# Fitting a helical minibinder to a Flavobacterium BRCT domain

This site on a Flavobacterium BRCT domain-containing protein poses a mixed chemical problem. Hydrophobic side chains lie among asparagines, glutamates and exposed loop backbone, so a binder must cover greasy surface without stranding the polar groups beside it.

Target sequence: MKLSNKLLSILKSKTELSEQELNNLTEKQGWEIIYSLKPKTEPKIEICFTGFSPTEKNTLIKVAEENNFHIAKSITNNLNFLCCGENAGPAKMKKAEEQNVILLNAEEFQNLIETGEIPQ

Starting binder: SRAYIRMLEANVQFYTREYLAARGEARRFHQLIRAAGGDDPELIRQYRHYDRLFREYFREAMRFMRLLLAQ

Computed backbone of the complex, before any changes:
């Protein structure tokens, strides 16, 4: 019985199980071990919303948080997405481009959530 | 079931770590491309490679997230 490569990689990374112990696990048992581990930190992709009314921004932030994004208040060095509303300023958009931040509008953000597709 | 939900959560966590790592590499090569004047074919190839991995793993993380939220 052999663990999937994906699960094996996680177990080797997260546990001190020997090769013998790993070889004796079923796929279900391996995932149960992972389920029992508490992450000390959970990495999240960072998104910033700019150029929206406060009401629109709160709605979008709620959706992003539900989908495991971290909300950045500004364009940080770790920012991955800048979601731009009607009032987004050109200075922030230029800074985003320089740092290879991916620009989205609200529709593209909604599609990102629904499909996982990142615009070109 | 609790086991299924935990499996979905583990996959979200795994693919999130992977796409963040690939994104970090893509951004590093983006900066190297800019520093080199924008036209180094090997740096561009590396950027495209990690950007593709980022997009593939991001899609997987979002797929598992959608399954998790449907529970």
């Amino acid at each position: 019985m052999k663990l999937s490569n994906k699960l094996l990689s996680i177990l080797k990374s997260k546990t001190e199980l020997s090769e013998q112990e790993l070889n004796n696990l079923t796929e279900k048992q391996g995932w149960e071990i992972i389920y029992s581990l508490k992450p000390k930190t959970e990495p999240k992709i960072e998104i910033c919303f700019t150029g929206f009314s406060p009401t629109e921004k709160n709605t979008l932030i709620k959706v992003a948080e539900e989908n495991n994004f971290h909300i950045a208040k500004s364009i940080t060095n770790n920012l991955n997405f800048l979601c731009c509303g009607e009032n987004a300023g050109p200075a922030k958009m230029k800074k985003a481009e320089e740092q290879n931040v991916i620009l989205l509008n609200a529709e593209e953000f909604q599609n990102l959530i629904e499909t996982g597709e990142i615009p070109q | 079931s609790r086991a299924y939900i935990r499996m979905l959560e583990a996959n979200v966590q795994f693919y999130t770590r992977e796409y963040l790592a690939a994104r970090g590499e893509a951004r590093r090569f983006h900066q190297l491309i800019r520093a080199a004047g924008g036209d180094d074919p090997e740096l561009i190839r590396q950027y495209r490679h990690y950007d593709r991995l980022f997009r593939e793993y991001f899609r997987e993380a979002m797929r598992f997230m959608r399954l998790l939220l449907a529970q």

The binder has 71 residues and meets the site with two helices. All structures here are computed, and effects on binding are judged from those models rather than measured. Every mutation is in the binder.

## Variant 1

According to the prediction, glutamine 13 to lysine, methionine 62 to glutamine and arginine 66 to serine make the binder far worse at holding the target. In the starting design, Met62 lies against target Phe69, Ile113 and Gly116, while Arg66 hydrogen-bonds to the backbone of target Glu114. The variant cannot be placed reliably, so blaming these second-helix positions is an inference.

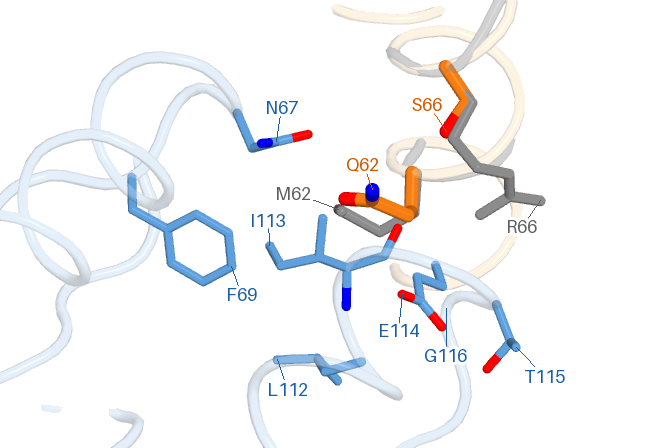
Methionine 62 to glutamine and arginine 66 to serine on the earlier pose, with old side chains gray, new ones orange and target residues, including Phe69, Ile113 and Glu114, blue. Each close-up shows one of several predicted models, with close polar atoms joined by dashes; the text counts only contacts that most of the models share.

## Variant 2

With valine 12 to histidine and arginine 23 to leucine, predicted affinity rises. Position 12 only grazes the target either way. Leu23, in the first helix, gives up arginine's hydrogen bond to the backbone of target Asn100, but binder Arg27 takes it over, and binder Thr16 meets target Ile45. The smaller residue may let its neighbours settle. This becomes the best design so far.

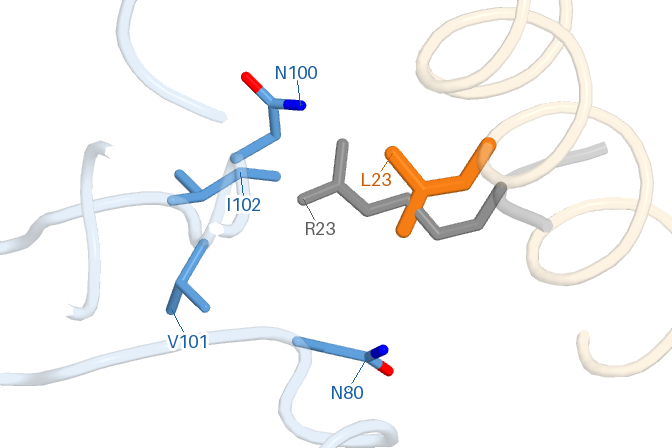
Arginine 23 to leucine, near target Asn80, Asn100 and Ile102.

## Variant 3

Change threonine 16 to valine, arginine 27 to glycine and methionine 65 to glutamine, and modelled binding roughly matches the best design so far. Gly27 loses the hydrogen bonds to the backbone of target Leu79 and Asn100. Possibly in compensation, Val16 reaches target Pro43 and the backbone of binder Leu23 bonds to Asn100. The mutations are not kept.

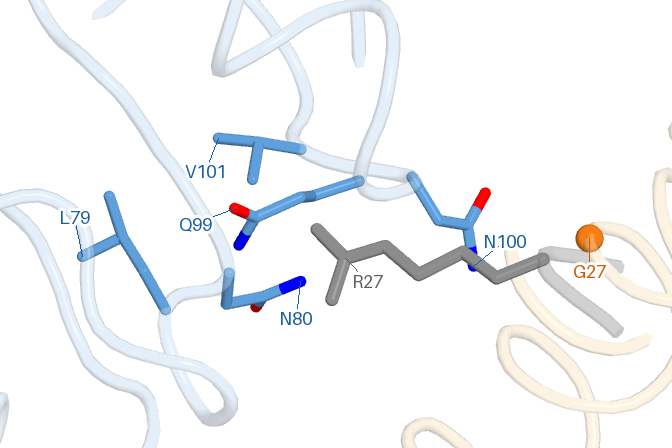
Arginine 27 to glycine, near target Leu79 and Asn100.

## Variant 4

Glutamine 13 to methionine and arginine 27 to alanine are predicted to loosen the binder's hold greatly. Ala27 trades arginine's backbone bonds for contact with target Ile102, position 13 moves from target Glu42 to Pro43, and the binder shifts. Since variant 3 tolerates losing Arg27, the missing bonds alone seem an insufficient explanation.

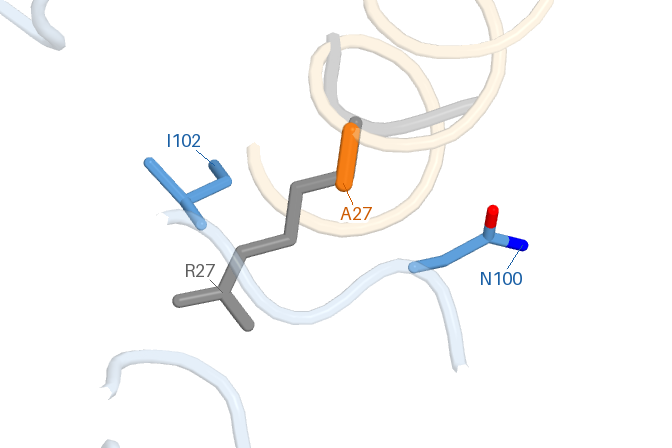
Arginine 27 to alanine, overlaid on the new pose beside target Asn100 and Ile102.

## Variant 5

With arginine 17 to valine and arginine 59 to asparagine, computed affinity falls sharply. Val17 no longer rests on target Pro43, and the neutral Asn59 cannot keep the salt bridge to target Glu117. Losing that charge pair is a plausible cause, though neither mutation is tested alone.

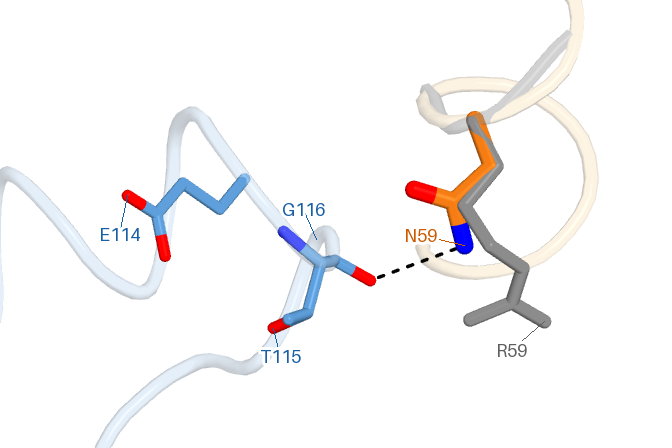
Arginine 59 to asparagine, overlaid on the new pose beside target Thr115 and Gly116.

## Variant 6

Change histidine 12 to valine, tyrosine 19 to phenylalanine and phenylalanine 54 to methionine, and the model yields a stronger binder. Phe19 keeps target Ile45 and exchanges target Asn80 for Phe81, suggesting that a ring without its hydroxyl suits this hydrophobic patch. Met54 retains contact with target Ile118, and the restored Val12 stays peripheral. Credit cannot be divided, and all three pass into the new best design so far.

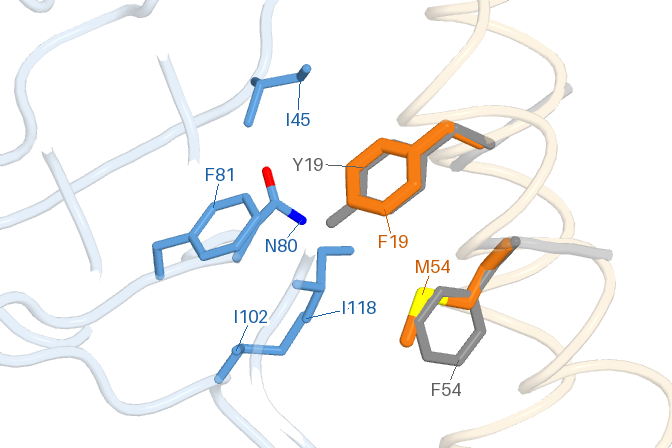
Tyrosine 19 to phenylalanine and phenylalanine 54 to methionine, near target Ile45, Phe81 and Ile118.

## Variant 7

According to the prediction, glutamate 9 to phenylalanine, alanine 10 to arginine and leucine 20 to lysine leave binding about the same. Where Leu20 touches target Pro43, Lys20 forms a salt bridge with target Glu46 and hydrogen bonds to target Asn80 and the Lys44 backbone. However, the binder shifts and its Arg66 loses a backbone bond, perhaps cancelling the gain. The variant is set aside.

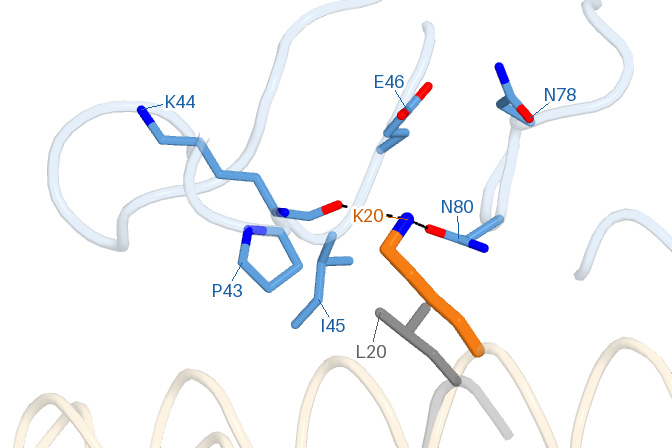
Leucine 20 to lysine, near target Lys44, Glu46 and Asn80.

## Variant 8

With phenylalanine 19 to serine and phenylalanine 58 to tyrosine, expected affinity drops steeply. The small Ser19 leaves target Ile45 and Phe81, while Tyr58 loses target Phe69 and Phe81. Both mutations bring hydroxyls toward greasy surface, which probably offers little in return for the water they must shed.

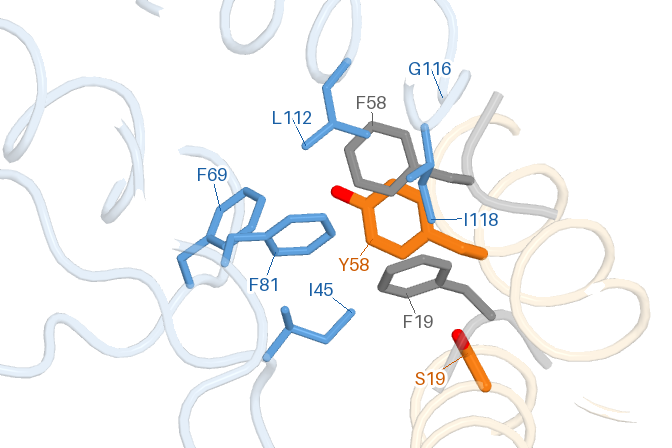
Phenylalanine 19 to serine and phenylalanine 58 to tyrosine, near target Ile45, Phe69 and Phe81.

## Variant 9

Change arginine 55 to serine and arginine 59 to histidine, and the binder ends up weaker in the model. Ser55 loses the hydrogen bond to the backbone of target Ile118, and His59 loses the salt bridge to target Glu117. Arginine's reach and charge appear to suit this target loop.

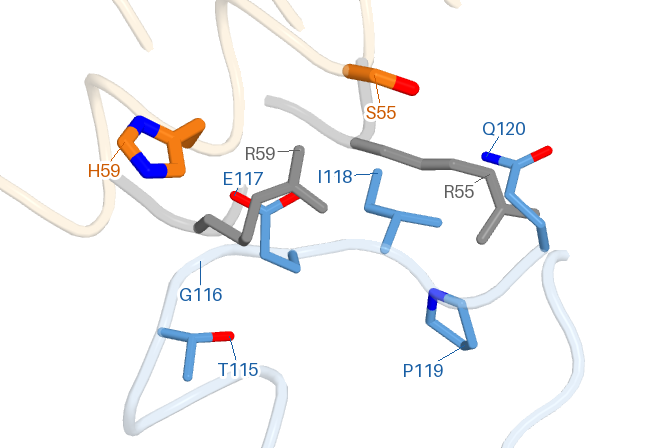
Arginine 55 to serine and arginine 59 to histidine, near target Glu117 and Ile118.

## Variant 10

Arginine 59 to proline and leucine 69 to phenylalanine make the predicted hold far worse. Pro59 drops the salt bridge to target Glu117, Phe69 loses leucine's faint contacts, and the binder moves. Proline lacks a backbone amide hydrogen, so it may also distort the second helix.

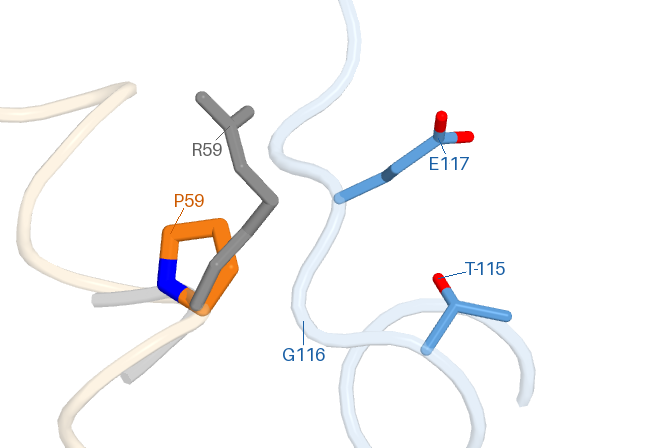
Arginine 59 to proline, near target Gly116 and Glu117.

## Variant 11

With glutamine 13 to arginine, histidine 30 to glutamine and methionine 65 to glutamine, computed affinity holds steady. Arg13 only brushes target Glu42, Gly-free helix contacts aside, and Gln30 touches target Asn100 without histidine's hydrogen bond. Gln65 keeps target Asn67 but loses Asn68. These polar edges seem tolerant, and the best design so far stands.

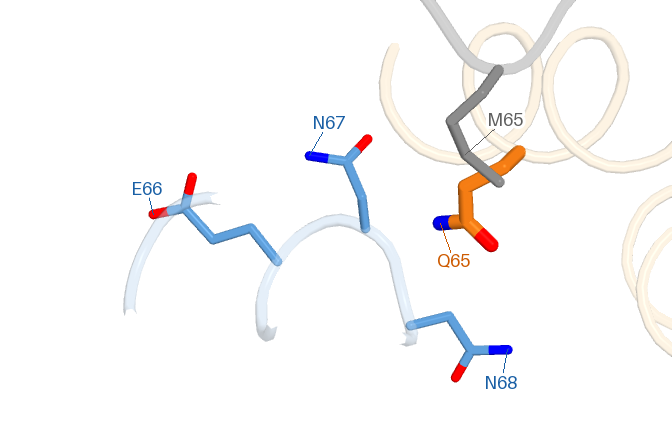
Methionine 65 to glutamine, near target Asn67 and Asn68.

## Variant 12

Change glutamine 13 to arginine, histidine 30 to glutamine and aspartate 39 to asparagine, and predicted binding stays level. Arg13 contacts target Glu42 as glutamine does, and Asn39, in the binder's loop, has no stable partner on the target. Binder Arg34 gains a hydrogen bond to target Asn100, perhaps replacing the one from His30. Nothing is carried forward.

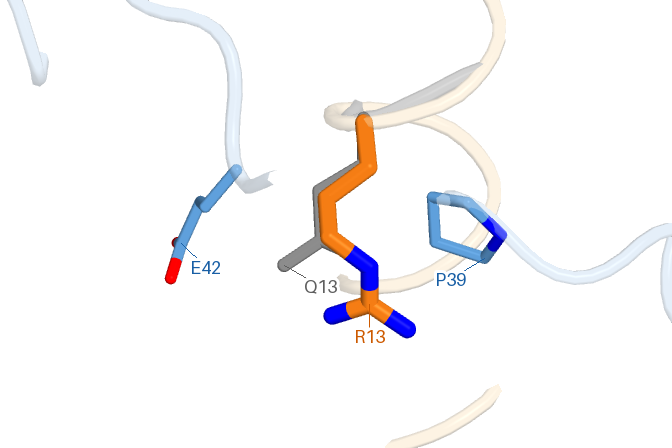
Glutamine 13 to arginine, overlaid on the new pose beside target Pro39 and Glu42.

## Variant 13

In the model, glutamate 9 to proline, arginine 27 to alanine and phenylalanine 58 to aspartate make binding far worse. No dependable arrangement of the complex emerges. Putting a charge where Phe58 meets target Ile45, Phe81 and Leu112 is probably costly, but a helix-disrupting proline and the loss of Arg27 could contribute.

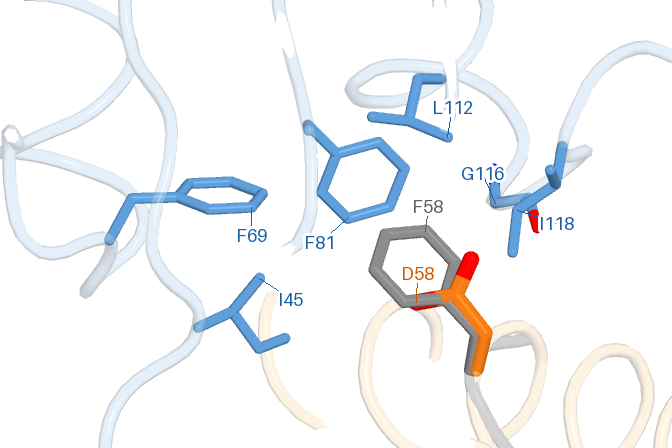
Phenylalanine 58 to aspartate on the earlier pose, among target Ile45, Phe81 and Leu112.

## Variant 14

With glutamate 9 to isoleucine and arginine 17 to tyrosine, expected affinity is essentially unchanged. Ile9 loses a glancing contact with target Lys38. Arg17 lies against target Pro39 and Pro43, whereas Tyr17 merely skims the latter, suggesting that this packing matters little. Neither mutation is kept.

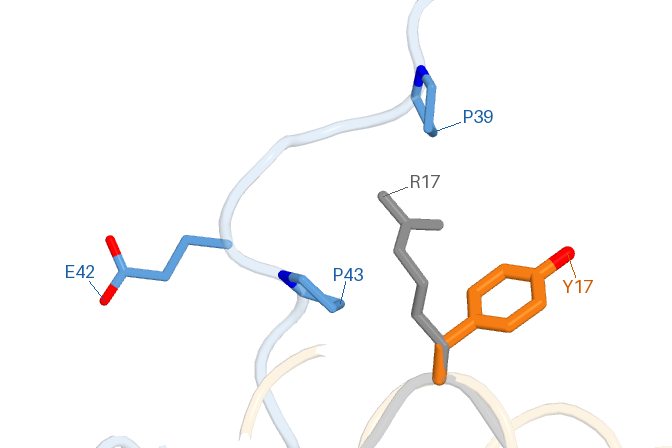
Arginine 17 to tyrosine, near target Pro39 and Pro43.

## Variant 15

Change methionine 7 to glutamate and glutamine 13 to arginine, and the variant is predicted to bind like the best design so far, which stays in place. Position 7 remains outside the interface. Arg13 again touches target Glu42, with no evident benefit from the opposite charges.

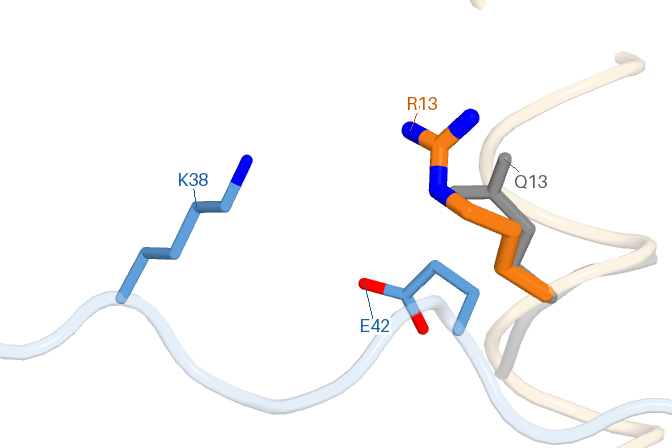
Glutamine 13 to arginine, near target Lys38 and Glu42.

## Variant 16

According to the prediction, glutamine 13 to aspartate, phenylalanine 58 to isoleucine and leucine 69 to arginine make binding no better or worse. Ile58 loses target Phe69 and Gly116 but keeps Ile45, Phe81, Leu112 and Ile118, so an aliphatic side chain may suffice. Arg69 adds a hydrogen bond to target Asn67, possibly offsetting repulsion between Asp13 and target Glu42. The mutations are not adopted.

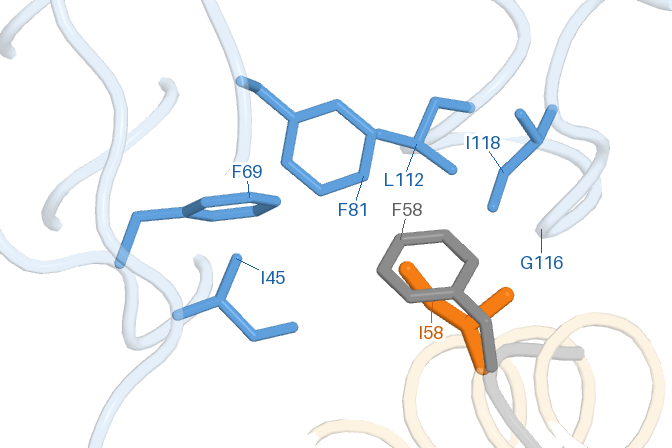
Phenylalanine 58 to isoleucine, among target Ile45, Phe81, Leu112 and Ile118.

## What the target wants

The best design overall is variant 6, predicted to bind far better than the start, with a confidently modelled interface. Its net mutations are tyrosine 19 to phenylalanine, arginine 23 to leucine and phenylalanine 54 to methionine.

Final binder: SRAYIRMLEANVQFYTREFLAALGEARRFHQLIRAAGGDDPELIRQYRHYDRLMREYFREAMRFMRLLLAQ

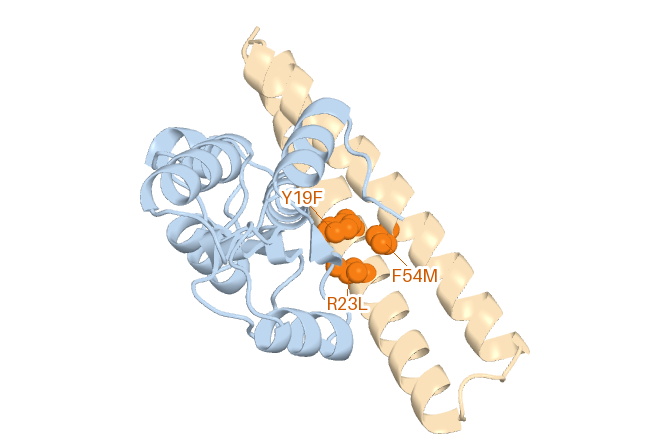
The final complex, with the target pale blue, the binder pale orange and side chains that differ from the start as orange spheres.

Because every variant combines mutations, preferences at single positions are inferences. The predictions favor a hydrophobic centre, with binder Phe19 and Phe58 covering target Ile45 and Phe81, flanked by binder Leu23, Met54 and Met62. Isoleucine also appears acceptable at 58.

Around that centre, they favor long, positively charged hydrogen-bond donors: binder Arg59 for target Glu117, and binder Arg55 and Arg66 for nearby loop backbone. Binder positions 13, 30 and 65 accept polar alternatives, while the need for Arg27 depends on the accompanying mutations.

The predictions disfavor polar or charged groups in the hydrophobic centre, proline within the helices, and shorter replacements for the second-helix arginines that reach the target's C-terminal loop.